The binder covers a mixed surface on an archaeal HTH domain-containing protein. One target helix presents a row of hydrophobic side chains bordered by acidic ones. Beside it, a short helix, a loop and a strand offer exposed backbone groups and a tyrosine ring, and the end of another helix forms the rim of the site.

Target sequence: MKVKKIVKIRIVEDVREDMRKTDKYVEDVLAGRVPIDKERAKYTIVLTPEGFARLFSPEKVRLMIRIKKNKVLNIYQLAKQLGRKYEAVHRDIKCLESYKLIKIKTKDNKKIPYIDEKITLEAFA

Starting minibinder, 66 residues: GAKRLIARLKSLLAIKGKGVSYTVRRMILVALVLLGVIEVEEEVEDEEEKKEIRREKLKFYKKHAQ

Co-folded model of the target and the binder:
Amino acid sequence: MKVKKIVKIRIVEDVREDMRKTDKYVEDVLAGRVPIDKERAKYTIVLTPEGFARLFSPEKVRLMIRIKKNKVLNIYQLAKQLGRKYEAVHRDIKCLESYKLIKIKTKDNKKIPYIDEKITLEAFA
Amino acid sequence: GAKRLIARLKSLLAIKGKGVSYTVRRMILVALVLLGVIEVEEEVEDEEEKKEIRREKLKFYKKHAQ
């Protein structure tokens, strides 16, 4: 079953230049000069090649796979299952949460990461 | 209307910036503003009301994109 939200990845050499072009597009749409492209309204993570490699490191990808699979593990249990130090997993989870790749809920004073959306990488679009 | 949409965008941007860079906040702003335009195009039929809402979104975008 498809989730309605898709996270897009856009890899660029210069993030500031990409943001300037995006600002112009948004302003043109809002002023009525350009029609809106619904694909461009999707949440997009803009990264340099180095930023992409850091965000989607093997450790972070394995963490997301485990979160998707096990659905109810708190951060401590995730670290134990992955054989990683708690603090390292916690930092990765905060990083992933800041990009809206995962969400966190609290149950019984424990933080439980989860993924309730389909995450699809659309490179070279 | 436009007041309710602007309030929704503002509340979503109030998410604290702990671990959230300026760039990520801008990505969120872009997505929220453009989604708001799509919703207006689908829900509002009056062309003059659409223009007013887009003008309000433009002011909001310029203020928060800095």
């Amino acid at each position: 079953m498809k989730v309605k939200k898709i996270v897009k990845i856009r890899i660029v050499e210069d993030v500031r230049e990409d943001m300037r072009k995006t600002d112009k597009y948004v302003e043109d749409v809002l002023a009525g000069r350009v029609p809106i492209d619904k694909e461009r309204a999707k949440y997009t993570i803009v990264l340099t090649p180095e930023g992409f490699a850091r965000l989607f490191s093997p450790e972070k990808v394995r963490l997301m796979i485990r979160i998707k699979k096990n659905k109810v593990l708190n951060i401590y249990q995730l670290a134990k299952q992955l054989g990683r130090k708690y603090e390292a997993v916690h930092r990765d989870i905060k990083c992933l949460e800041s990009y809206k790749l995962i969400k966190i809920k609290t149950k019984d004073n424990k933080k439980i990461p989860y993924i309730d959306e389909k995450i699809t990488l659309e490179a070279f679009a | 209307g436009a007041k309710r949409l602007i309030a929704r965008l503002k509340s979503l941007l109030a998410i604290k910036g702990k671990g959230v860079s300026y760039t990520v906040r801008r990505m969120i702003l872009v997505a929220l503003v453009l989604l708001g335009v799509i919703e207006v195009e689908e829900e509002v039929e009056d062309e003059e009301e659409k223009k007013e809402i887009r003008r309000e979104k433009l002011k909001f975008y310029k203020k928060h994109a800095q």

All structures and outcomes here are computed rather than measured, so every effect on binding is a prediction.

In the starting model, binder helix 2 supplies most of the interface, while helix 3 lies against target D23, V26, E27 and L30. Each step adds mutations to the baseline, the best design so far, and is compared with it.

## Step 1: A31I/V33Y/I38E

For A31I/V33Y/I38E, the model predicts severely impaired binding. In the baseline, binder A31 rests on target Y43, V33 on target L30, and I38 on target I36 and K38. The variant has no reliable bound structure, so its contacts are unknown. Extra bulk at 31 or 33 could crowd the interface, and a charge at 38 could disturb nonpolar packing, but these effects cannot be separated. The starting design remains the baseline.

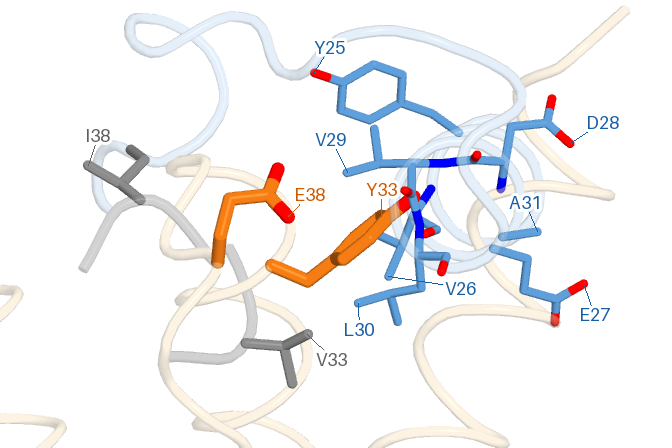
I38E and V33Y overlaid on the baseline pose near target V26, V29 and L30, with old side chains gray, new ones orange and target residues blue. Only one of the repeated predictions is pictured each time, with dashes for its possible hydrogen bonds; the description keeps to bonds found in a majority of the models.

## Step 2: V30S/L34V

The V30S/L34V variant is predicted to bind far more weakly than the baseline. Binder V30 originally touches target T22 and V26, while L34 nestles among target Y25, V26, I36, R40 and A41. The variant cannot be placed on the target with confidence. Both mutations remove nonpolar surface from the middle of helix 2, and valine may be too short to fill the space that leucine occupies. Neither is kept.

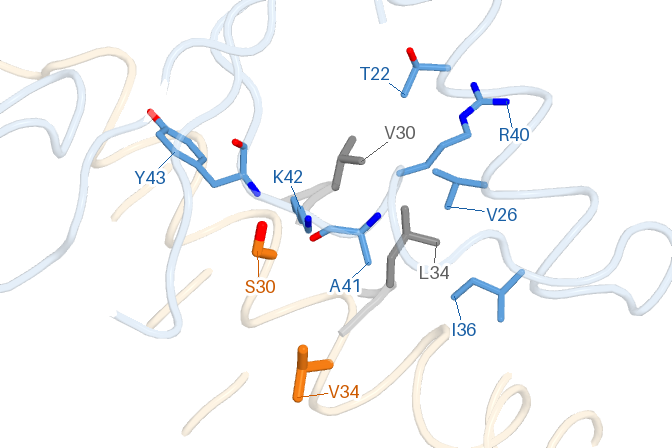
L34V and V30S superimposed on the baseline pose, with target T22, V26, I36, R40 and A41.

## Step 3: V30I/G36A

With V30I/G36A, the binder is expected to grip the target worse. Binder I30 meets target T22 and V26 just as valine does, and position 36 has no lasting contact in either form. Elsewhere, binder M27 gains target M19, but R54 and K57 lose target L30. A larger residue at 30 may shift the binder enough to loosen helix 3, although G36A could also contribute. The baseline stands.

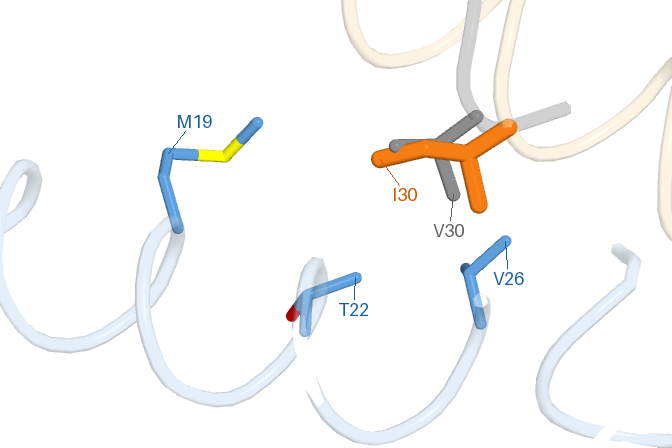
V30I beside target M19, T22 and V26.

## Step 4: V24Q/I28Q

The computed result for V24Q/I28Q is impaired binding. Binder Q24 keeps valine's contact with target Y99, reaches target I45, and hydrogen bonds to target Y43 and the backbone of T44 and V46. Binder Q28 retains target K100 and adds Y43. These richer contacts do not explain the loss. One possibility is that the new bonds fail to repay the cost of stripping water from the amides. The pair is discarded.

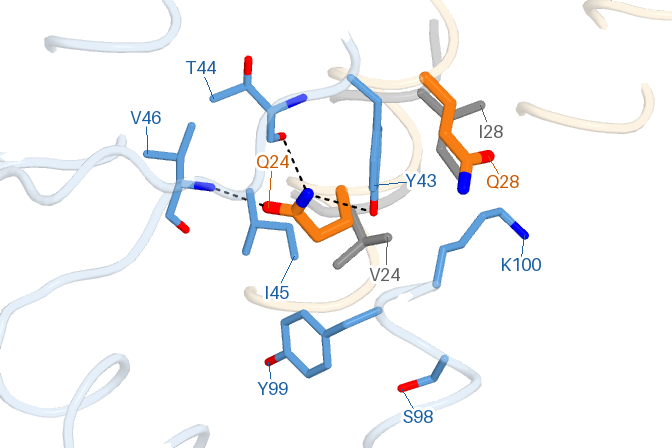
V24Q and I28Q with target Y43, T44, I45, V46, Y99 and K100.

## Step 5: K57D/Y61H

A binder carrying K57D/Y61H is modelled as binding much more weakly than the baseline. Before mutation, binder K57 lies against target L30, and Y61 covers target D23 and V26 while hydrogen bonding to D23. No dependable complex emerges afterward. Aspartate would bring a short, charged side chain toward a leucine, and histidine has less reach than tyrosine, so either could undermine helix 3's hold. Both are dropped.

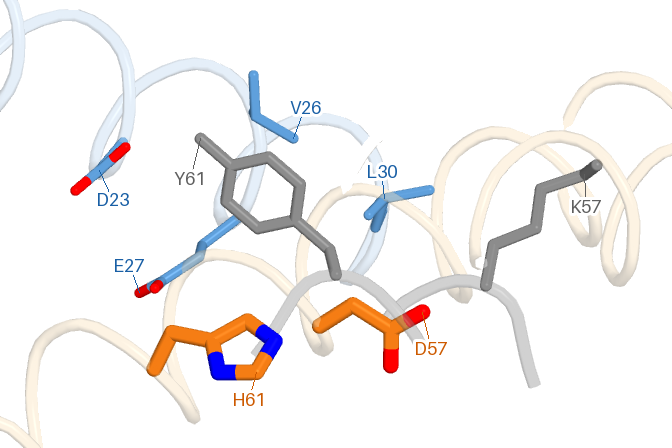
Y61H and K57D laid over the baseline pose, with target D23, V26, E27 and L30.

## Step 6: M27Q/A31S

With M27Q/A31S, the binder is predicted to grip the target better. Binder M27 contacts target I45 and V46, whereas Q27 lies along target Y43, T44 and V46. Binder S31 exchanges alanine's contact with target Y43 for a hydrogen bond to the backbone of target A41. Exposed backbone plausibly makes this patch welcoming to a compact polar group, though the gain belongs to the pair. Both mutations enter the baseline.

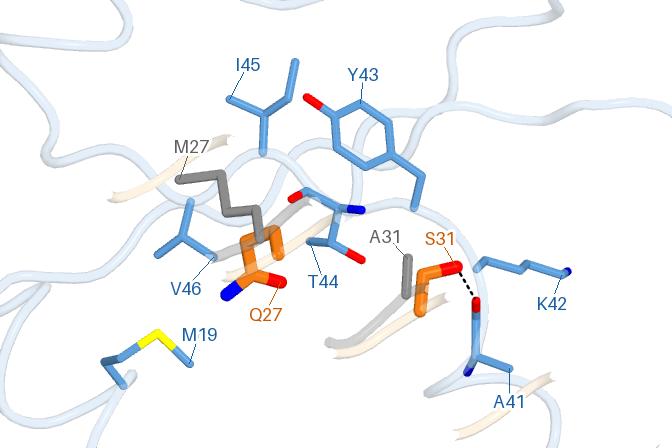
M27Q and A31S along the target segment from A41 to V46.

## Step 7: V37D/R54M/K57V

For V37D/R54M/K57V, the prediction is greatly impaired binding. In the baseline, binder V37 sits against target V29 and I36, while R54 and K57 both touch target L30. The variant's placement is too uncertain to read contacts from. Burying aspartate between hydrophobic side chains is a likely penalty, but the helix 3 mutations may share responsibility. The step 6 design is retained.

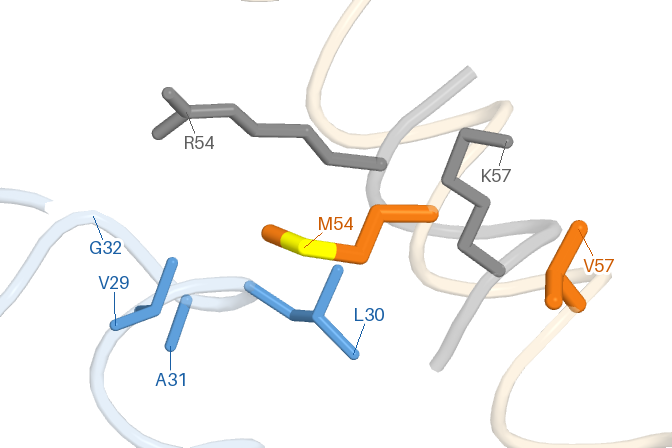
R54M and K57V mapped onto the baseline pose near target V29, L30, A31 and G32.

## Step 8: I15E/V30T/K57L

The I15E/V30T/K57L variant is computed to bind more strongly than the baseline. Binder I15 only grazes target K100, and E15 has no persistent partner. Binder T30 keeps target T22 but gives up V26, while L57 maintains the contact with target L30. Elsewhere, binder K16 gains a backbone hydrogen bond to target K100, V20 settles against target S98, and Y22 meets target M19.

Leucine seems a natural partner for another leucine, and threonine preserves valine's size while adding a hydroxyl near a polar neighbor. No single mutation can be credited, and all three are carried forward.

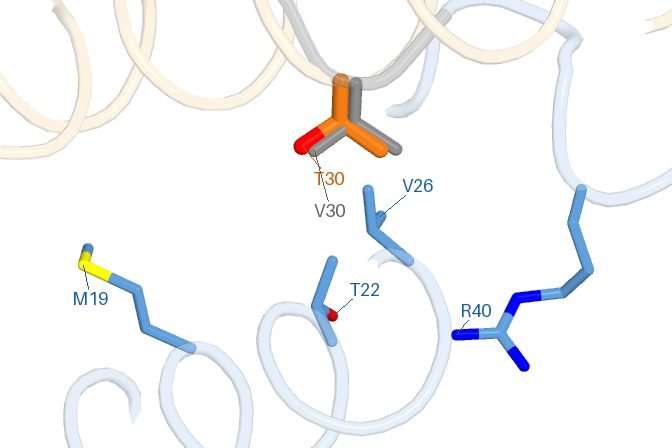
V30T with target M19, T22, V26 and R40.

## Step 9: V24F/L35S/R54Y

With V24F/L35S/R54Y, the modelled grip on the target weakens. Binder F24 keeps target Y99 but trades Y43 for I45 and K100. Binder S35 scarcely reaches target A41, which leucine contacts, and Y54 stays on target L30 without arginine's hydrogen bond to its backbone. Binder K16 and V20 also lose their hold on the rim, perhaps displaced by the bulky phenylalanine. The baseline is unchanged.

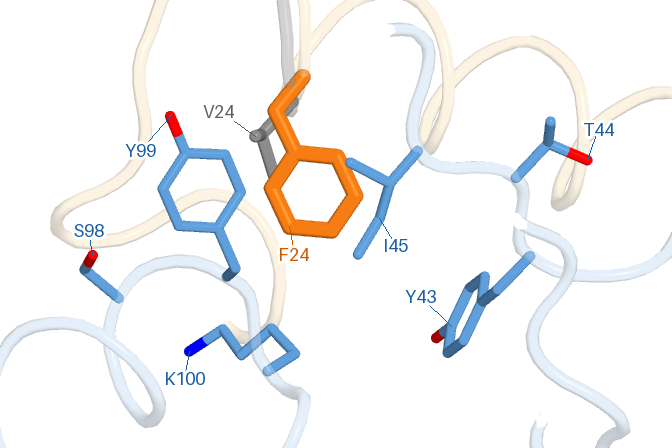
V24F among target Y43, I45, S98, Y99 and K100.

## Step 10: T23W/S31N

The model's result for T23W/S31N is improved binding. Binder T23 merely brushes target V15 and M19, whereas W23 spreads across target V15, R16 and M19. Binder N31 preserves the hydrogen bond to the target A41 backbone and also touches target Y43. The added coverage apparently outweighs the contacts that binder Y22, Q27 and L35 lose with target M19, V46 and A41, respectively. This variant becomes the baseline.

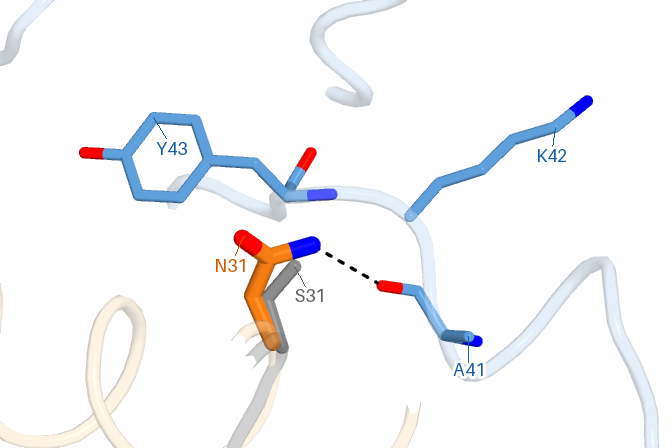
S31N beside target A41, K42 and Y43.

## Step 11: K18G/I28E

A binder with K18G/I28E is expected to bind more weakly than the baseline. Glycine removes binder K18's glancing contact with target K100. Binder E28 keeps target Y43 but loses isoleucine's contact with K100, forming no salt bridge despite the opposite charges. Nonpolar packing may be more useful here than charge, and glycine may also loosen the binder's loop. Neither mutation is adopted.

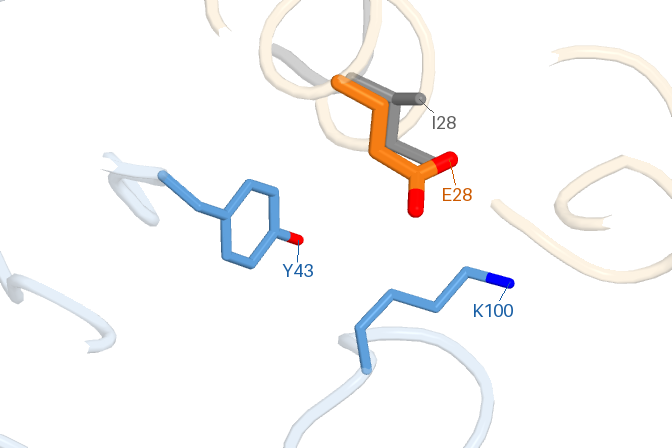
I28E with target Y43 and K100.

## Step 12: Q27V/L57S

With Q27V/L57S, the predicted grip is poorer. Binder V27 still touches target Y43 and T44, and S57 still touches target L30. However, binder V33 loses target L30, and V37 loses target V29 and I36. New interactions, including a salt bridge from binder K62 to target E27, appear not to compensate for this thinner hydrophobic packing. The baseline keeps Q27 and L57.

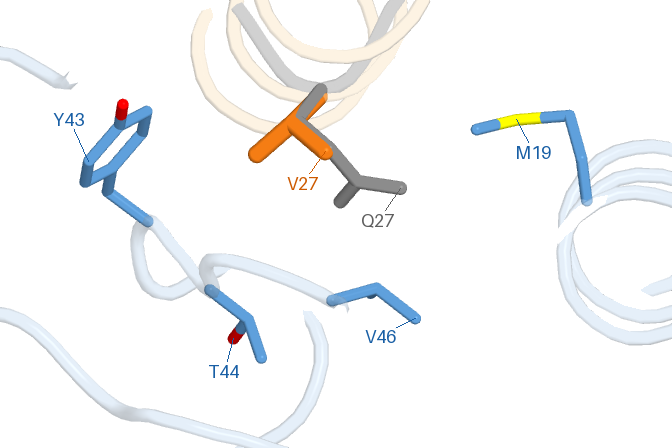
Q27V near target M19, Y43, T44 and V46.

## Step 13: W23S/Q27R/G36L

For W23S/Q27R/G36L, the model gives essentially unaltered binding. Binder S23 abandons tryptophan's contacts, and L36, like glycine, has no regular target partner. Binder R27 leaves target T44 but forms a salt bridge with target D18, hydrogen bonds to T22 and lies against M19, Y43 and V46. The long arginine may recover what the loss of the ring costs. With no clear gain, the baseline stays.

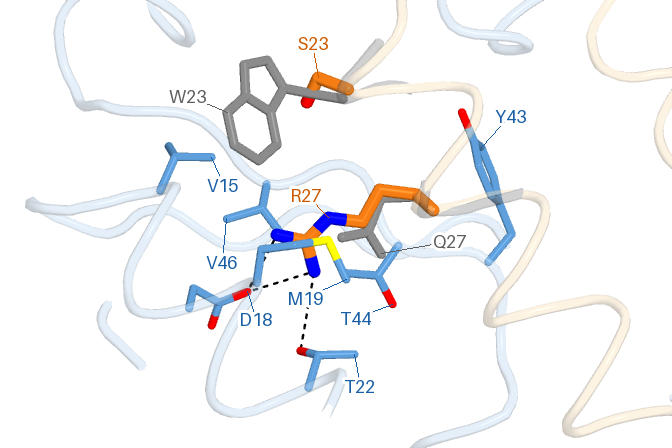
Q27R and W23S with target V15, D18, M19, T22, Y43 and V46.

## Step 14: L34K/Y61F

The L34K/Y61F variant is predicted to bind far more weakly than the baseline. Binder K34 keeps target V26 and A41 and hydrogen bonds to the backbone of target R40 and K42, but loses Y25 and I36. Binder F61 retains its packing yet lacks the hydroxyl that bonds to target D23. Either loss could matter. Together with step 2, this suggests that leucine's fit in its hydrophobic pocket is hard to replace. Both mutations are rejected.

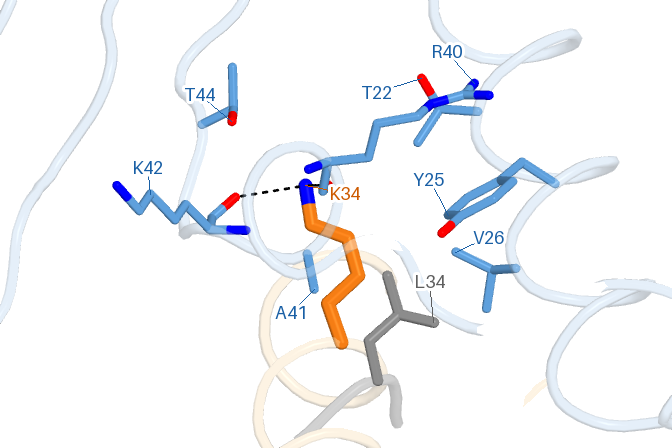
L34K among target Y25, V26, R40, A41 and K42.

## Step 15: V20E/W23M/I28L

With V20E/W23M/I28L, the binder is computed to hold the target less well. Binder E20 exchanges valine's contact with target S98 for a salt bridge to target K100. Binder M23 covers target V15 and M19 but misses R16, while L28 loses target K100 and only skims Y43. Binder V24 also parts from target Y99. The salt bridge seems insufficient to offset the lost packing, and the variant is set aside.

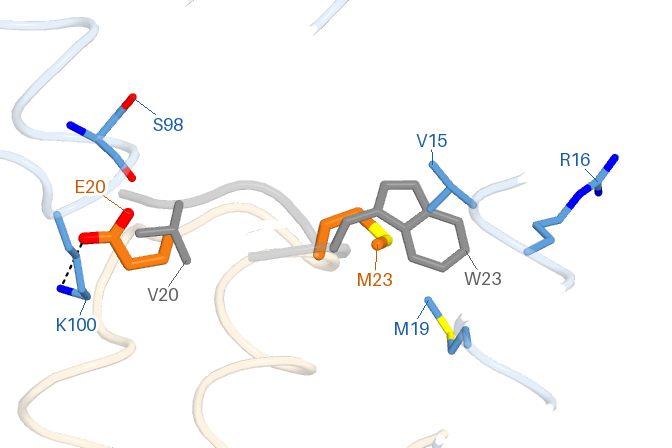
W23M and V20E with target V15, R16, M19, S98 and K100.

## Step 16: W23I/Q27M

The prediction for W23I/Q27M is roughly unchanged binding. Of tryptophan's partners, binder I23 keeps only target M19, while methionine at 27 moves the contact from target Y43 and T44 to I45 and V46. As in step 13, a long side chain at 27 may balance a smaller one at 23. The baseline retains W23 and Q27.

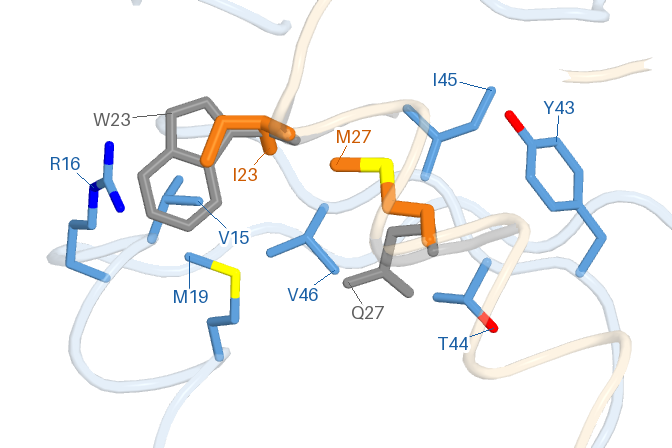
Q27M and W23I beside target V15, R16, M19 and Y43 through V46.

## Step 17: L35I/Y61R

The L35I/Y61R variant binds more weakly than the baseline in the model. Binder I35 touches target M1 in place of leucine's faint contact with target A41. Binder R61 still covers target D23 and V26, forming a salt bridge with D23 and a hydrogen bond to its backbone. Yet binder I28 loses target K100, T30 loses target T22, and R54 loses its bond to the target L30 backbone. An attractive local pairing may therefore come at the expense of the wider fit. The mutations are not kept.

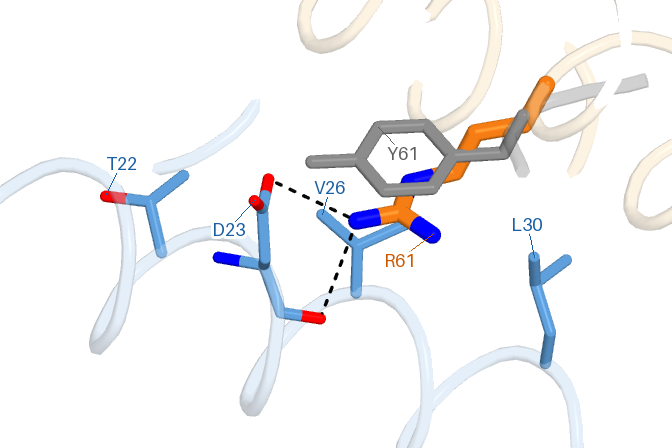
Y61R with target T22, D23, V26 and L30.

## Step 18: R54G/L57A

With R54G/L57A, the binder is expected to grip the target less firmly. Binder G54 hardly reaches target L30 and loses arginine's hydrogen bond, while A57 remains in contact with a smaller surface. Binder Y61 picks up target E27 and L30, and K62 also meets target E27. Reduced coverage of the target leucine is a plausible cause, and glycine may destabilize helix 3 as well. The baseline holds.

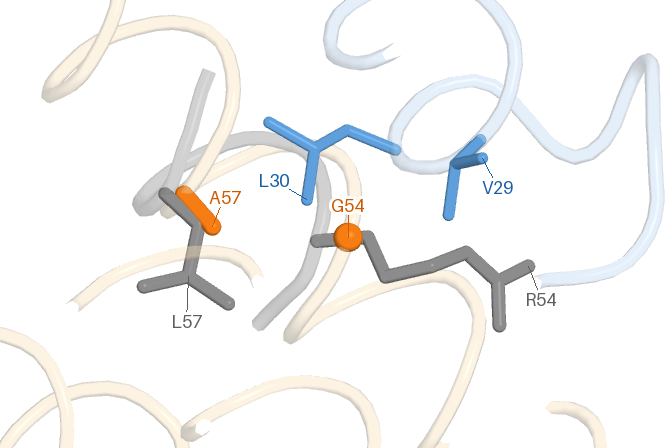
R54G and L57A beside target V29 and L30.

## The resulting design

The best design is the one from step 10, with far better predicted binding than the start and a confidently modelled interface. Relative to the starting sequence, it carries I15E/T23W/M27Q/V30T/A31N/K57L.

Final sequence: GAKRLIARLKSLLAEKGKGVSYWVRRQILTNLVLLGVIEVEEEVEDEEEKKEIRRELLKFYKKHAQ

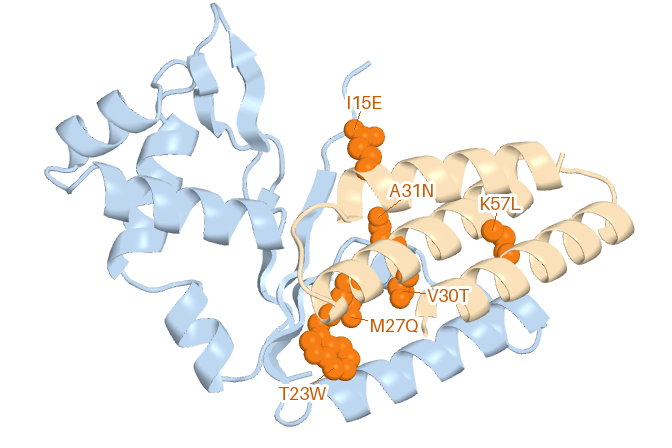
The final complex, with the target pale blue, the binder pale orange and side chains that differ from the start shown as orange spheres.

The predictions favor a hydrophobic center with well-placed polar groups around it. Because mutations are always tested in groups, preferences at single positions remain inferences. Binder L34 fills the pocket formed by target Y25, V26, I36 and A41, supported by binder V33, V37 and I38. On helix 3, binder R54, L57 and L58 surround target L30, with arginine also bonding to its backbone. Binder Y61 supplies both a ring and a hydroxyl at target D23, and binder R26 and E42 form salt bridges with target D23 and K38, respectively.

Along helix 2, the favored combination has threonine at 30 and a compact hydrogen bonding residue at 31, facing the target A41 backbone. Binder positions 23 and 27 allow more variety and are best chosen together: tryptophan with glutamine fares about as well as serine with arginine or isoleucine with methionine. Toward target Y99 and K100, the models prefer the modest, branched hydrophobic side chains of binder V24 and I28.

The predictions argue against placing charge in the hydrophobic center, shortening binder L34, trimming the side chains around target L30, or adding bulk at binder positions 24 and 30. They also discourage giving up established packing merely to gain a hydrogen bond or salt bridge.